A binder at this site on a DinB family protein from a Dehalococcoidia bacterium has to satisfy mixed chemistry. A glycine-rich loop offers mostly backbone, a neighbouring helix sets leucine and alanine beside a lysine, and acidic residues lie along one edge. The binder here is a nanobody, numbered sequentially along its chain, as is the target. All structures and binding effects below are computed predictions, not measurements.

Target sequence: MNGEAALYFAVLRRSVEHLLRTLDGIDSEGLNWHPPVKRANSLYVLTAHTLANIERNVLHHFGGQAYDWYREEEFAARGEDSESLQEQWAQLEPKLLALLDSATAADLDSLYEHPSMGQVQGRAVLMRAVTHAREHLGQAQLTRDWWDAQANR

Starting nanobody: EVQLVESGGGLVQPGGSLRLSCAASGRTDSLKSMGWFRQAPGKGRELVASILVKVDLPYYPDSVEGRFTISRDNAKRMVYLQMNSLRAEDTAVYYCAATRRYGGIPGYDYWGQGTQVTVSS

Here is the predicted structure of the unmutated complex.
């Protein structure tokens, strides 16, 4: 694996693993709880959105998978349990590894057309996925701590 | 310069199976993605399967997942679409397509002539 691509994969994997850890032991109420602020999302939505964004940027925009692969992101406002999210990651992780393991310097250096960033290098597309995942992980960690603080009253 | 030639279309009863083939020739070594599209009368083309050439990673839309399988034979420069449990709504002209462009931008650069699949019901 190219050393730069390996770094992106390592950060994506660790970010999702930590994100899923925020769901450890949570019941359905905590999973779907929205902090009482206007822009806050539940742990379920944060996790589902992050997985969808990684798939869209890495498999679709960087890897070239067909456009209709991604469906309505965050399509459900609510999830029954965290197991479906863990299964989504279990299916996504090996695809990410296969694609990034095959990535070359040319793949990273070449210009890609991205719907929101315009023409950018392949590394910029991968970094978009990394930064989005890290931002949402931070939000999820705070949301879980907030939920736990309320439950321990 | 990539040429794509489909074969294997035909008439089949509901519940039947067909295997479509796409022979690729020309400069195929830099292709990034290949796929199968279909177009029913009066409708636009729609993706039914795609594959990332470098890693053989398939994708299927929800409407066909579980019934269709895309595969490649690298040595023969062939791409296949195995269609099982066919339904009347699968009746369409099926096109093989390929691209060498980076990214997932809509639109494939190379297209075959199409092959008719008719599911009589």
């Amino acid at each position: 694996m190219n050393g730069e691509a390996a770094l992106y994969f390592a950060v994506l994997r660790r970010s999702v693993e930590h994100l899923l850890r925020t769901l450890d032991g949570i019941d359905s109420e905590g999973l779907n709880w929205h902090p009482p602020v206007k822009r806050a999302n539940s742990l379920y939505v944060l996790t589902a959105h992050t997985l969808a964004n990684i798939e869209r940027n890495v498999l679709h925009h960087f890897g070239g998978q067909a456009y209709d692969w991604y469906r309505e992101e965050e399509f459900a406002a609510r999830g029954e349990d965290s197991e479906s999210l863990q299964e989504q990651w279990a299916q996504l992780e090996p695809k990410l590894l296969a694609l990034l393991d095959s990535a070359t310097a040319a793949d990273l250096d070449s210009l890609y057309e991205h719907p929101s960033m315009g023409q950018v290098q392949g590394r910029a597309v991968l970094m978009r996925a990394v930064t989005h995942a890290r931002e949402h992980l931070g939000q999820a960690q705070l949301t879980r701590d907030w939920w736990d603080a309320q439950a321990n009253r | 310069e990539v040429q794509l030639v489909e074969s294997g279309g035909g008439l089949v009863q509901p519940g039947g199976s067909l295997r479509l083939s796409c022979a690729a020739s020309g400069r195929t070594d830099s292709l990034k993605s290949m796929g199968w599209f279909r177009q029913a009368p009066g409708k636009g083309r729609e993706l039914v399967a795609s594959i990332l050439v470098k890693v053989d990673l398939p994708y299927y839309p929800d409407s066909v997942e579980g019934r269709f399988t895309i595969s490649r034979d690298n040595a023969k420069r062939m791409v296949y679409l195995q269609m099982n449990s066919l339904r009347a709504e699968d009746t369409a002209v099926y096109y093989c397509a390929a691209t060498r462009r980076y990214g997932g931008i809509p639109g494939y650069d190379y297209w075959g002539q199409g092959t008719q699949v008719t599911v009589s019901s």

The starting design is the first incumbent, the best so far, on which each new design is built and against which it is judged.

## Design 1

Leu52Phe + Tyr59Lys is expected to be a much weaker binder. In CDR2, Leu52 rests on the target's Gly63, Gly64 and Gln65, while Tyr59 lies against its Gln65 and Asp68 and hydrogen-bonds to the Asp68 backbone. The variant has no reliable placement. Phenylalanine may crowd the loop, or lysine may poorly replace a flat ring.

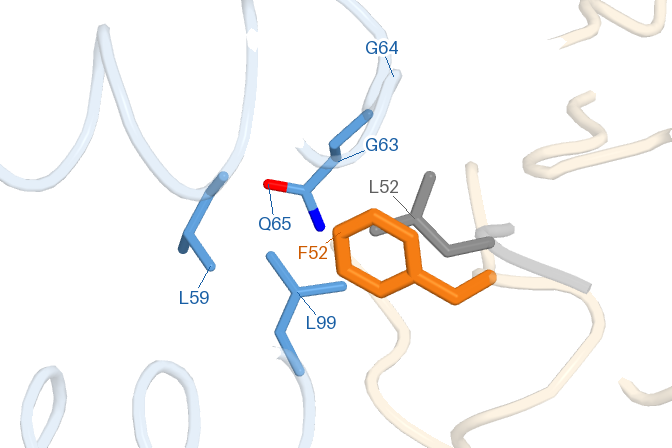
Leu52Phe beside target Gly63, Gly64 and Gln65, with the old side chain gray, the new one orange and the target blue. Throughout, dashed lines are the polar contacts of just the one model drawn; only those that persist from model to model count as bonds in the text.

## Design 2

With Lys54Arg + Gly104Ala, predicted binding is essentially unchanged. Arginine in CDR2 keeps lysine's salt bridge to target Asp107 and its contacts with Ser102, adding a hydrogen bond to that serine. In CDR3, alanine keeps glycine's backbone bond to target His61 and packs against it, but loses the bonding to His60. These changes may offset each other, and the incumbent stays.

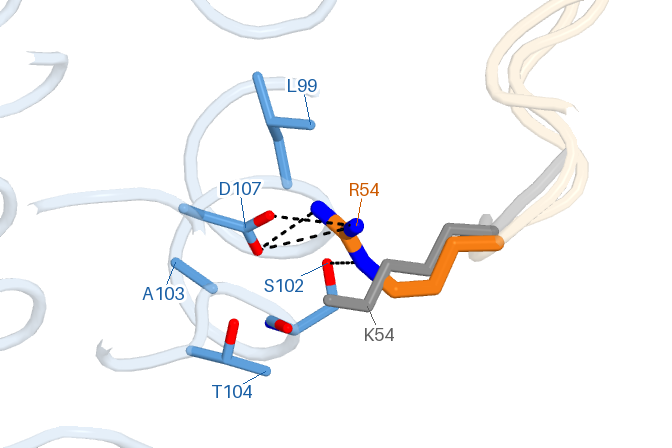
Lys54Arg near target Ser102 and Asp107.

## Design 3

Ser33Asp + Tyr59Met gives what is expected to be a far weaker binder, with no dependable pose. Ser33 in CDR1 only grazes target Gly64, where aspartate could be repelled by backbone carbonyls. Methionine also lacks the hydroxyl with which Tyr59 can bond to the target's Asp68 backbone.

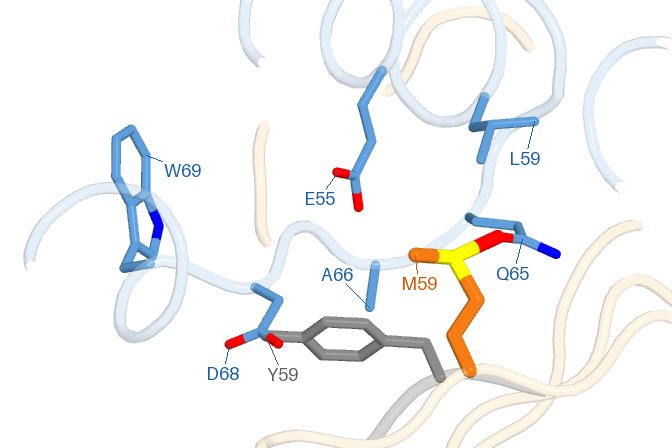
Tyr59Met near target Gln65, Ala66 and Asp68.

## Design 4

A much weaker binder is predicted for Lys54Tyr + Pro58Arg. Tyrosine cannot keep the salt bridge to target Asp107. Pro58 only brushes target Gln65, but its ring may hold CDR2 in shape. The variant's position is uncertain, so either loss could be responsible.

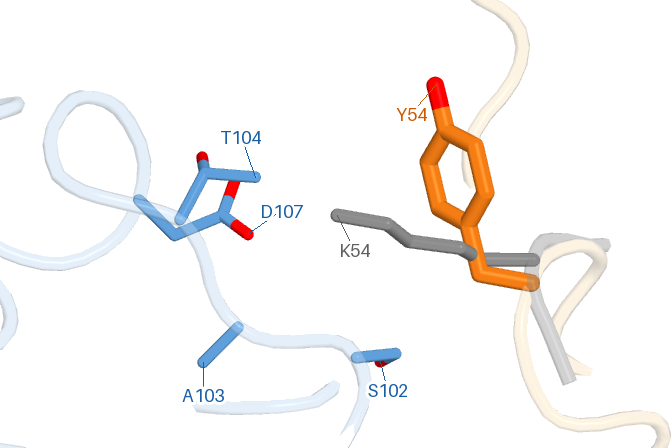
Lys54Tyr laid onto the earlier pose, near target Ser102 and Asp107.

## Design 5

Leu57Asp + Gly103Ala is expected to bind far more weakly and finds no convincing pose. Leu57 packs on target Lys95 and bonds through its backbone to Gln65. Aspartate might pair with that lysine, but gives up hydrophobic surface. Gly103 in CDR3 skims the target around His60 to Gly64, where even a methyl may not fit.

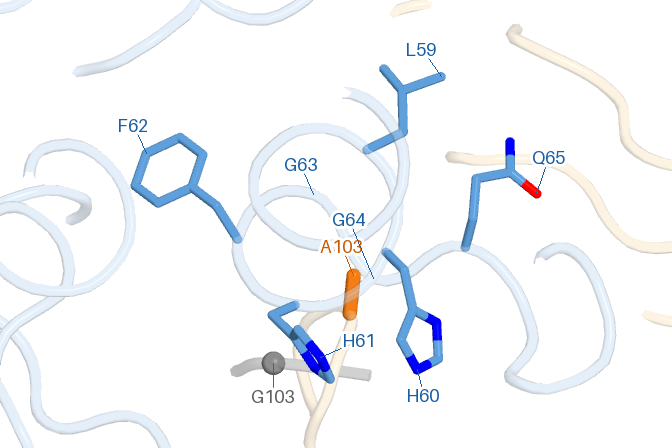
Gly103Ala laid onto the earlier pose, beside target residues Leu59 to Gln65.

## Design 6

For Leu52Lys + Val55Gln, the expectation is a much weaker binder. Leu52 covers the target's uncharged glycine loop, and Val55 in CDR2 sits at the edge of its Ala98, Leu99 and Ser102. No trustworthy pose emerges. Long polar side chains would probably shed water here without finding good partners.

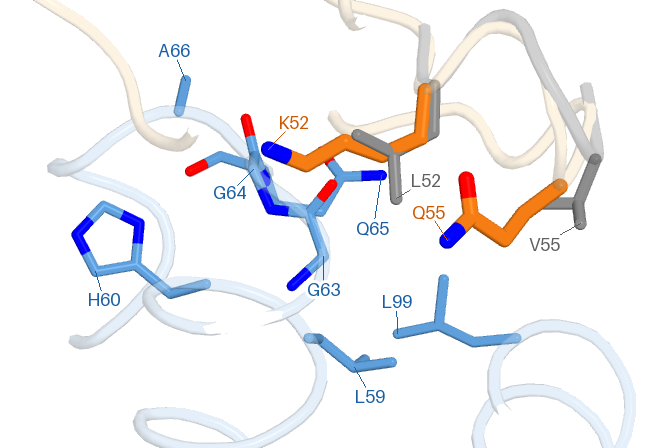
Leu52Lys + Val55Gln laid onto the earlier pose, near target Gly63, Gln65 and Leu99.

## Design 7

Lys32Arg + Leu52Arg is also expected to be a far weaker binder, without a settled pose. The CDR1 substitution keeps a positive charge loosely near target Asp107. The more drastic change, and the likelier cause, puts a long cation where leucine lies against target Gly63 to Gln65.

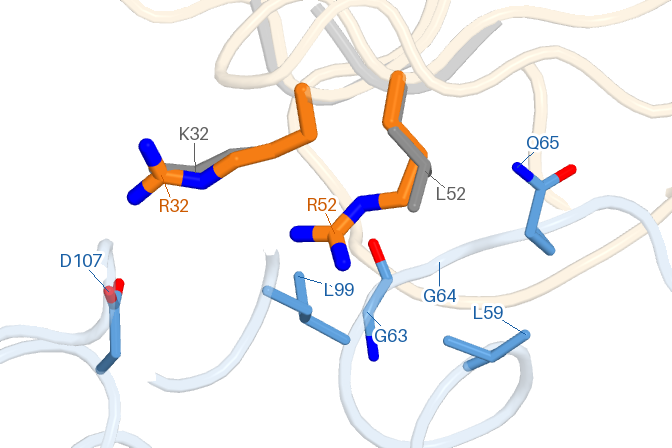
Lys32Arg + Leu52Arg laid onto the earlier pose, near target Asp107 and Gly63 to Gln65.

## Design 8

Ser33Lys + Ser50Tyr comes out as a much weaker predicted binder, and cannot be placed reliably. Ser50 in CDR2 hydrogen-bonds to target Gln65, and tyrosine would move that hydroxyl outward on a bulky ring. Lysine greatly lengthens a side chain that hardly reaches target Gly64. This pair cannot separate the two effects.

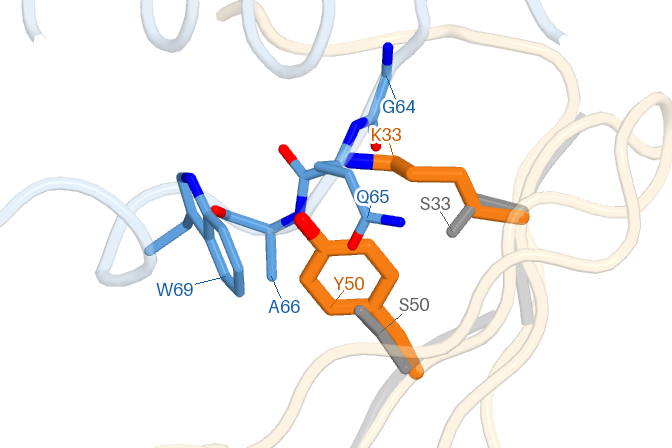
Ser33Lys + Ser50Tyr laid onto the earlier pose, near target Gly64 and Gln65.

## Design 9

Tyr59Leu + Gly104His is expected to be a far weaker binder, with its pose unresolved. Leucine cannot reproduce tyrosine's hydrogen bond to target Asp68. Histidine adds a rigid ring where the binder's backbone bonds to target His60 and His61, which may be awkward to accommodate.

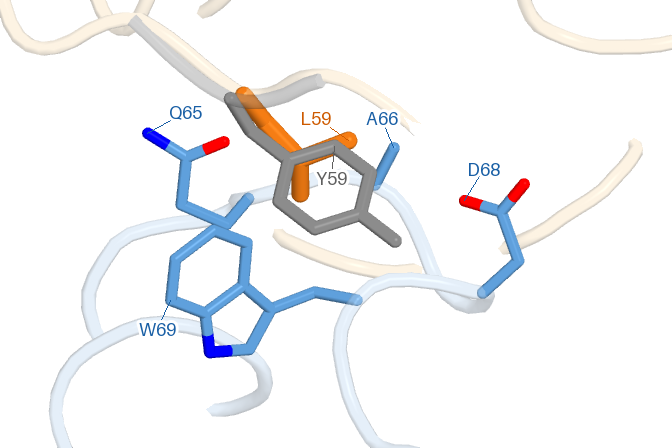
Tyr59Leu laid onto the earlier pose, near target Gln65 and Asp68.

## Design 10

Arg101Met + Pro106Thr, both in CDR3, should be a weaker binder by prediction. Methionine removes Arg101's salt bridge to target Glu113. Pro106 has no lasting target contact, so threonine may act through loop shape. The variant's own contacts are uncertain.

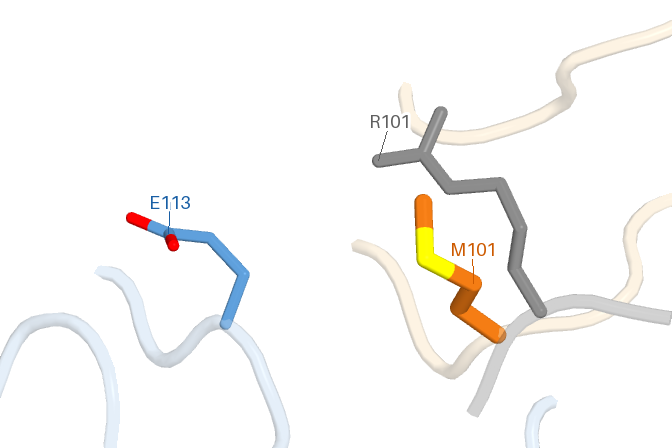
Arg101Met beside target Glu113.

## Design 11

From Val55Arg + Gly103His, a much weaker binder is expected. Both original residues are small and touch the target lightly, Val55 by Leu99 and Gly103 by His60 and His61. No credible pose results, suggesting that light contact need not mean room for a large side chain.

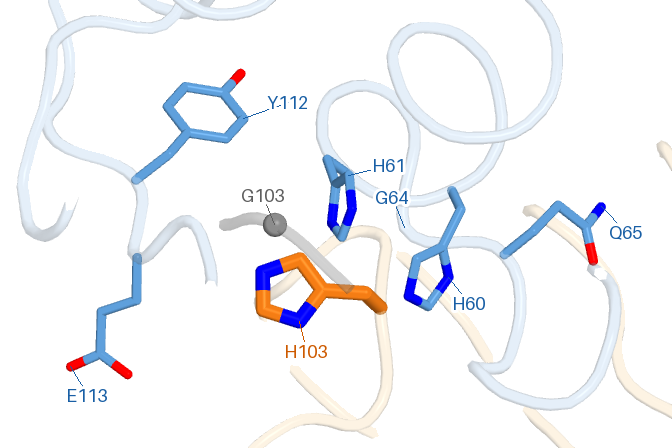
Gly103His laid onto the earlier pose, near target His60, His61 and Tyr112.

## Design 12

Arg101Gly + Tyr102Phe is expected to be a weaker binder and has no firm pose. Glycine removes the salt bridge to target Glu113 and may loosen CDR3. Phenylalanine keeps the ring that lies on target Asp107, Ser110 and Tyr112, but drops its hydroxyl. Both designs lacking Arg101 fare worse, which hints that its charge helps.

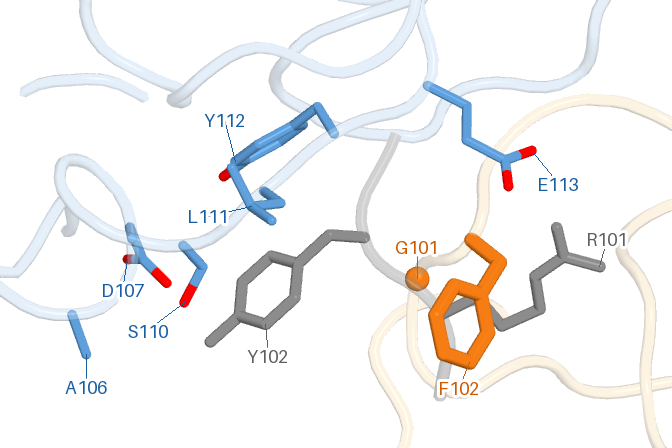
Arg101Gly + Tyr102Phe laid onto the earlier pose, near target Asp107, Tyr112 and Glu113.

## Design 13

The prediction for Tyr59His + Gly103Tyr is a weaker binder, again with no clear pose. Histidine retains a polar ring for target Gln65 and Asp68, though with shorter reach. Tyrosine adds great bulk beside the target's glycine loop. The contacts do not explain why this costs less than earlier substitutions at these positions.

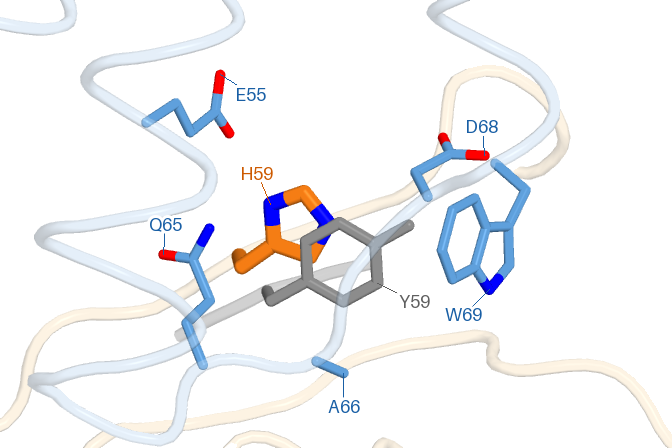
Tyr59His near target Gln65 and Asp68.

## Design 14

Ser33Lys + Gly104Gln is expected to be a much stronger binder and becomes the incumbent. The nanobody shifts, and both new side chains pack on target Gly64, while position 104 gives up its backbone bonds to target His60 and His61. The binder's Lys32 gains a salt bridge to Asp107 as Lys54 loses its own, along with its bond to the Ser102 backbone. The binder's Val55 now packs on Lys95 and Leu99, and its Leu52 leaves Gly64.

Long, flexible side chains may support this new seating. Ser33Lys also appears in design 8, so its effect seems to depend on its partner, and neither substitution can take sole credit.

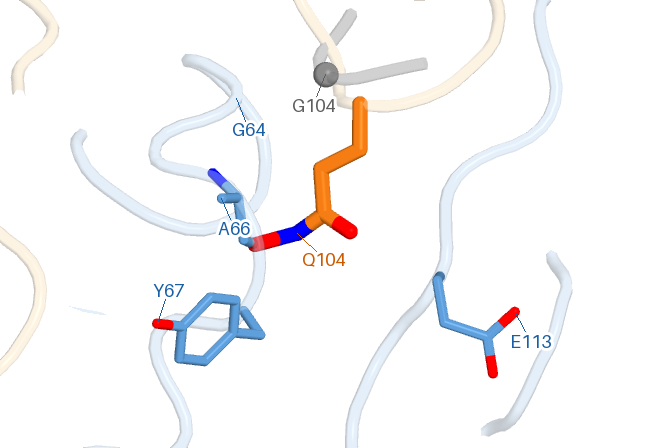
Gly104Gln near target Gly64 and Glu113, with the old binder laid onto the new pose.

## Design 15

Leu52Thr + Lys54Ile yields an expected stronger binder, and both substitutions are carried forward. Leucine packed on target Gly63 and Gln65; threonine keeps the Gly63 packing and hydrogen-bonds to its backbone. A short hydroxyl-bearing side chain plausibly suits this loop better than the larger ones tried. Lys54, already without its salt bridge, only rested on target Ser102, whereas isoleucine meets the hydrophobic Ala98 and Leu99.

Elsewhere, the binder's Leu47, Leu57 and Tyr102 gain packing on Gln65, His60 and Tyr112 respectively. Its Leu57 and Gly103 lose backbone bonds to Gln65 and Gly63, and its Tyr102 leaves Ala103.

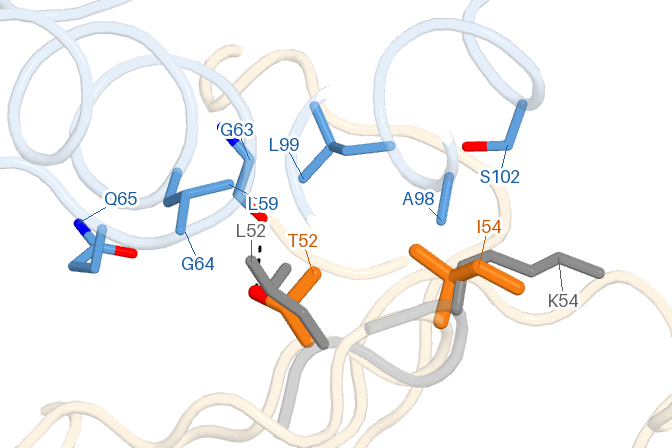
Leu52Thr + Lys54Ile near target Gly63, Ala98 and Leu99.

## Design 16

Thr52Gly + Ile105Lys is expected to be a much weaker binder, with no reliable pose, so the incumbent stays. Glycine removes the side chain that bonds to target Gly63. Ile105 in CDR3 pairs its backbone with target Leu111 and packs on Leu111, Glu113 and Gln119. Lysine might reach the glutamate, but probably fits this strand surface less well than branched isoleucine.

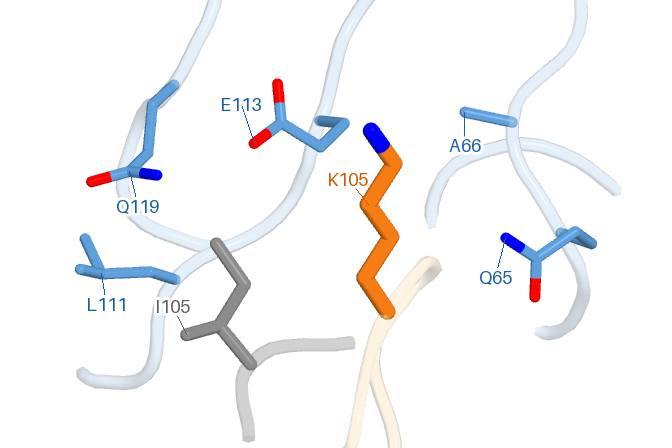
Ile105Lys laid onto the earlier pose, near target Leu111, Glu113 and Gln119.

## What this target wants

The best design overall is design 15, Ser33Lys + Leu52Thr + Lys54Ile + Gly104Gln, which has a confidently modelled interface and is expected to be a much stronger binder than the start.

Final nanobody: EVQLVESGGGLVQPGGSLRLSCAASGRTDSLKKMGWFRQAPGKGRELVASITVIVDLPYYPDSVEGRFTISRDNAKRMVYLQMNSLRAEDTAVYYCAATRRYGQIPGYDYWGQGTQVTVSS

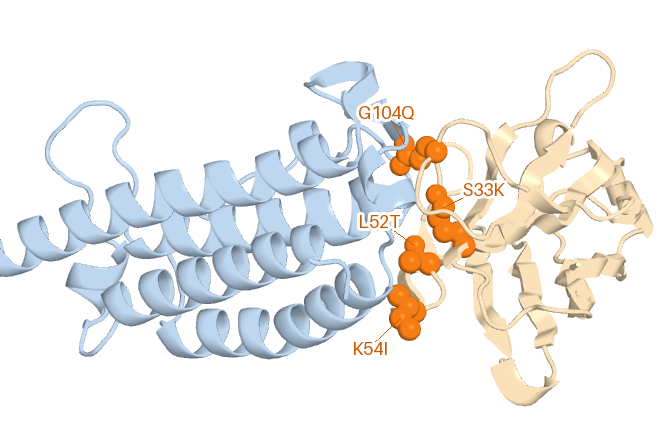
The final complex, with the target pale blue, the binder pale orange and the substituted side chains as orange spheres.

The predictions favor hydrogen-bond donors facing the target's glycine loop: the binder's Thr52 for the Gly63 backbone and Lys33 for that of Gly64. They favor aliphatic Ile54, Val55 and Leu57 against the target's helical Ala98, Leu99, Lys95, Leu59 and His60. The binder's Lys32 supplies positive charge for Asp107, and its Tyr59 lays a ring on Gln65 and Tyr67.

In CDR3, Tyr102 sits among target Phe62, Leu99, Asp107 and Tyr112 and hydrogen-bonds to Ser102. In the final model, the binder's Gln104 bonds to the backbones of target His61 and Glu113, and both it and Ile105 pair their main chains with target Leu111.

The predictions disfavor large or absent side chains at binder position 52, long polar ones at 55, anything beyond glycine at 103, and replacing Tyr59, Arg101 or Ile105. These warnings are tentative, since every substitution came with a partner and most were tried before the pose shifted.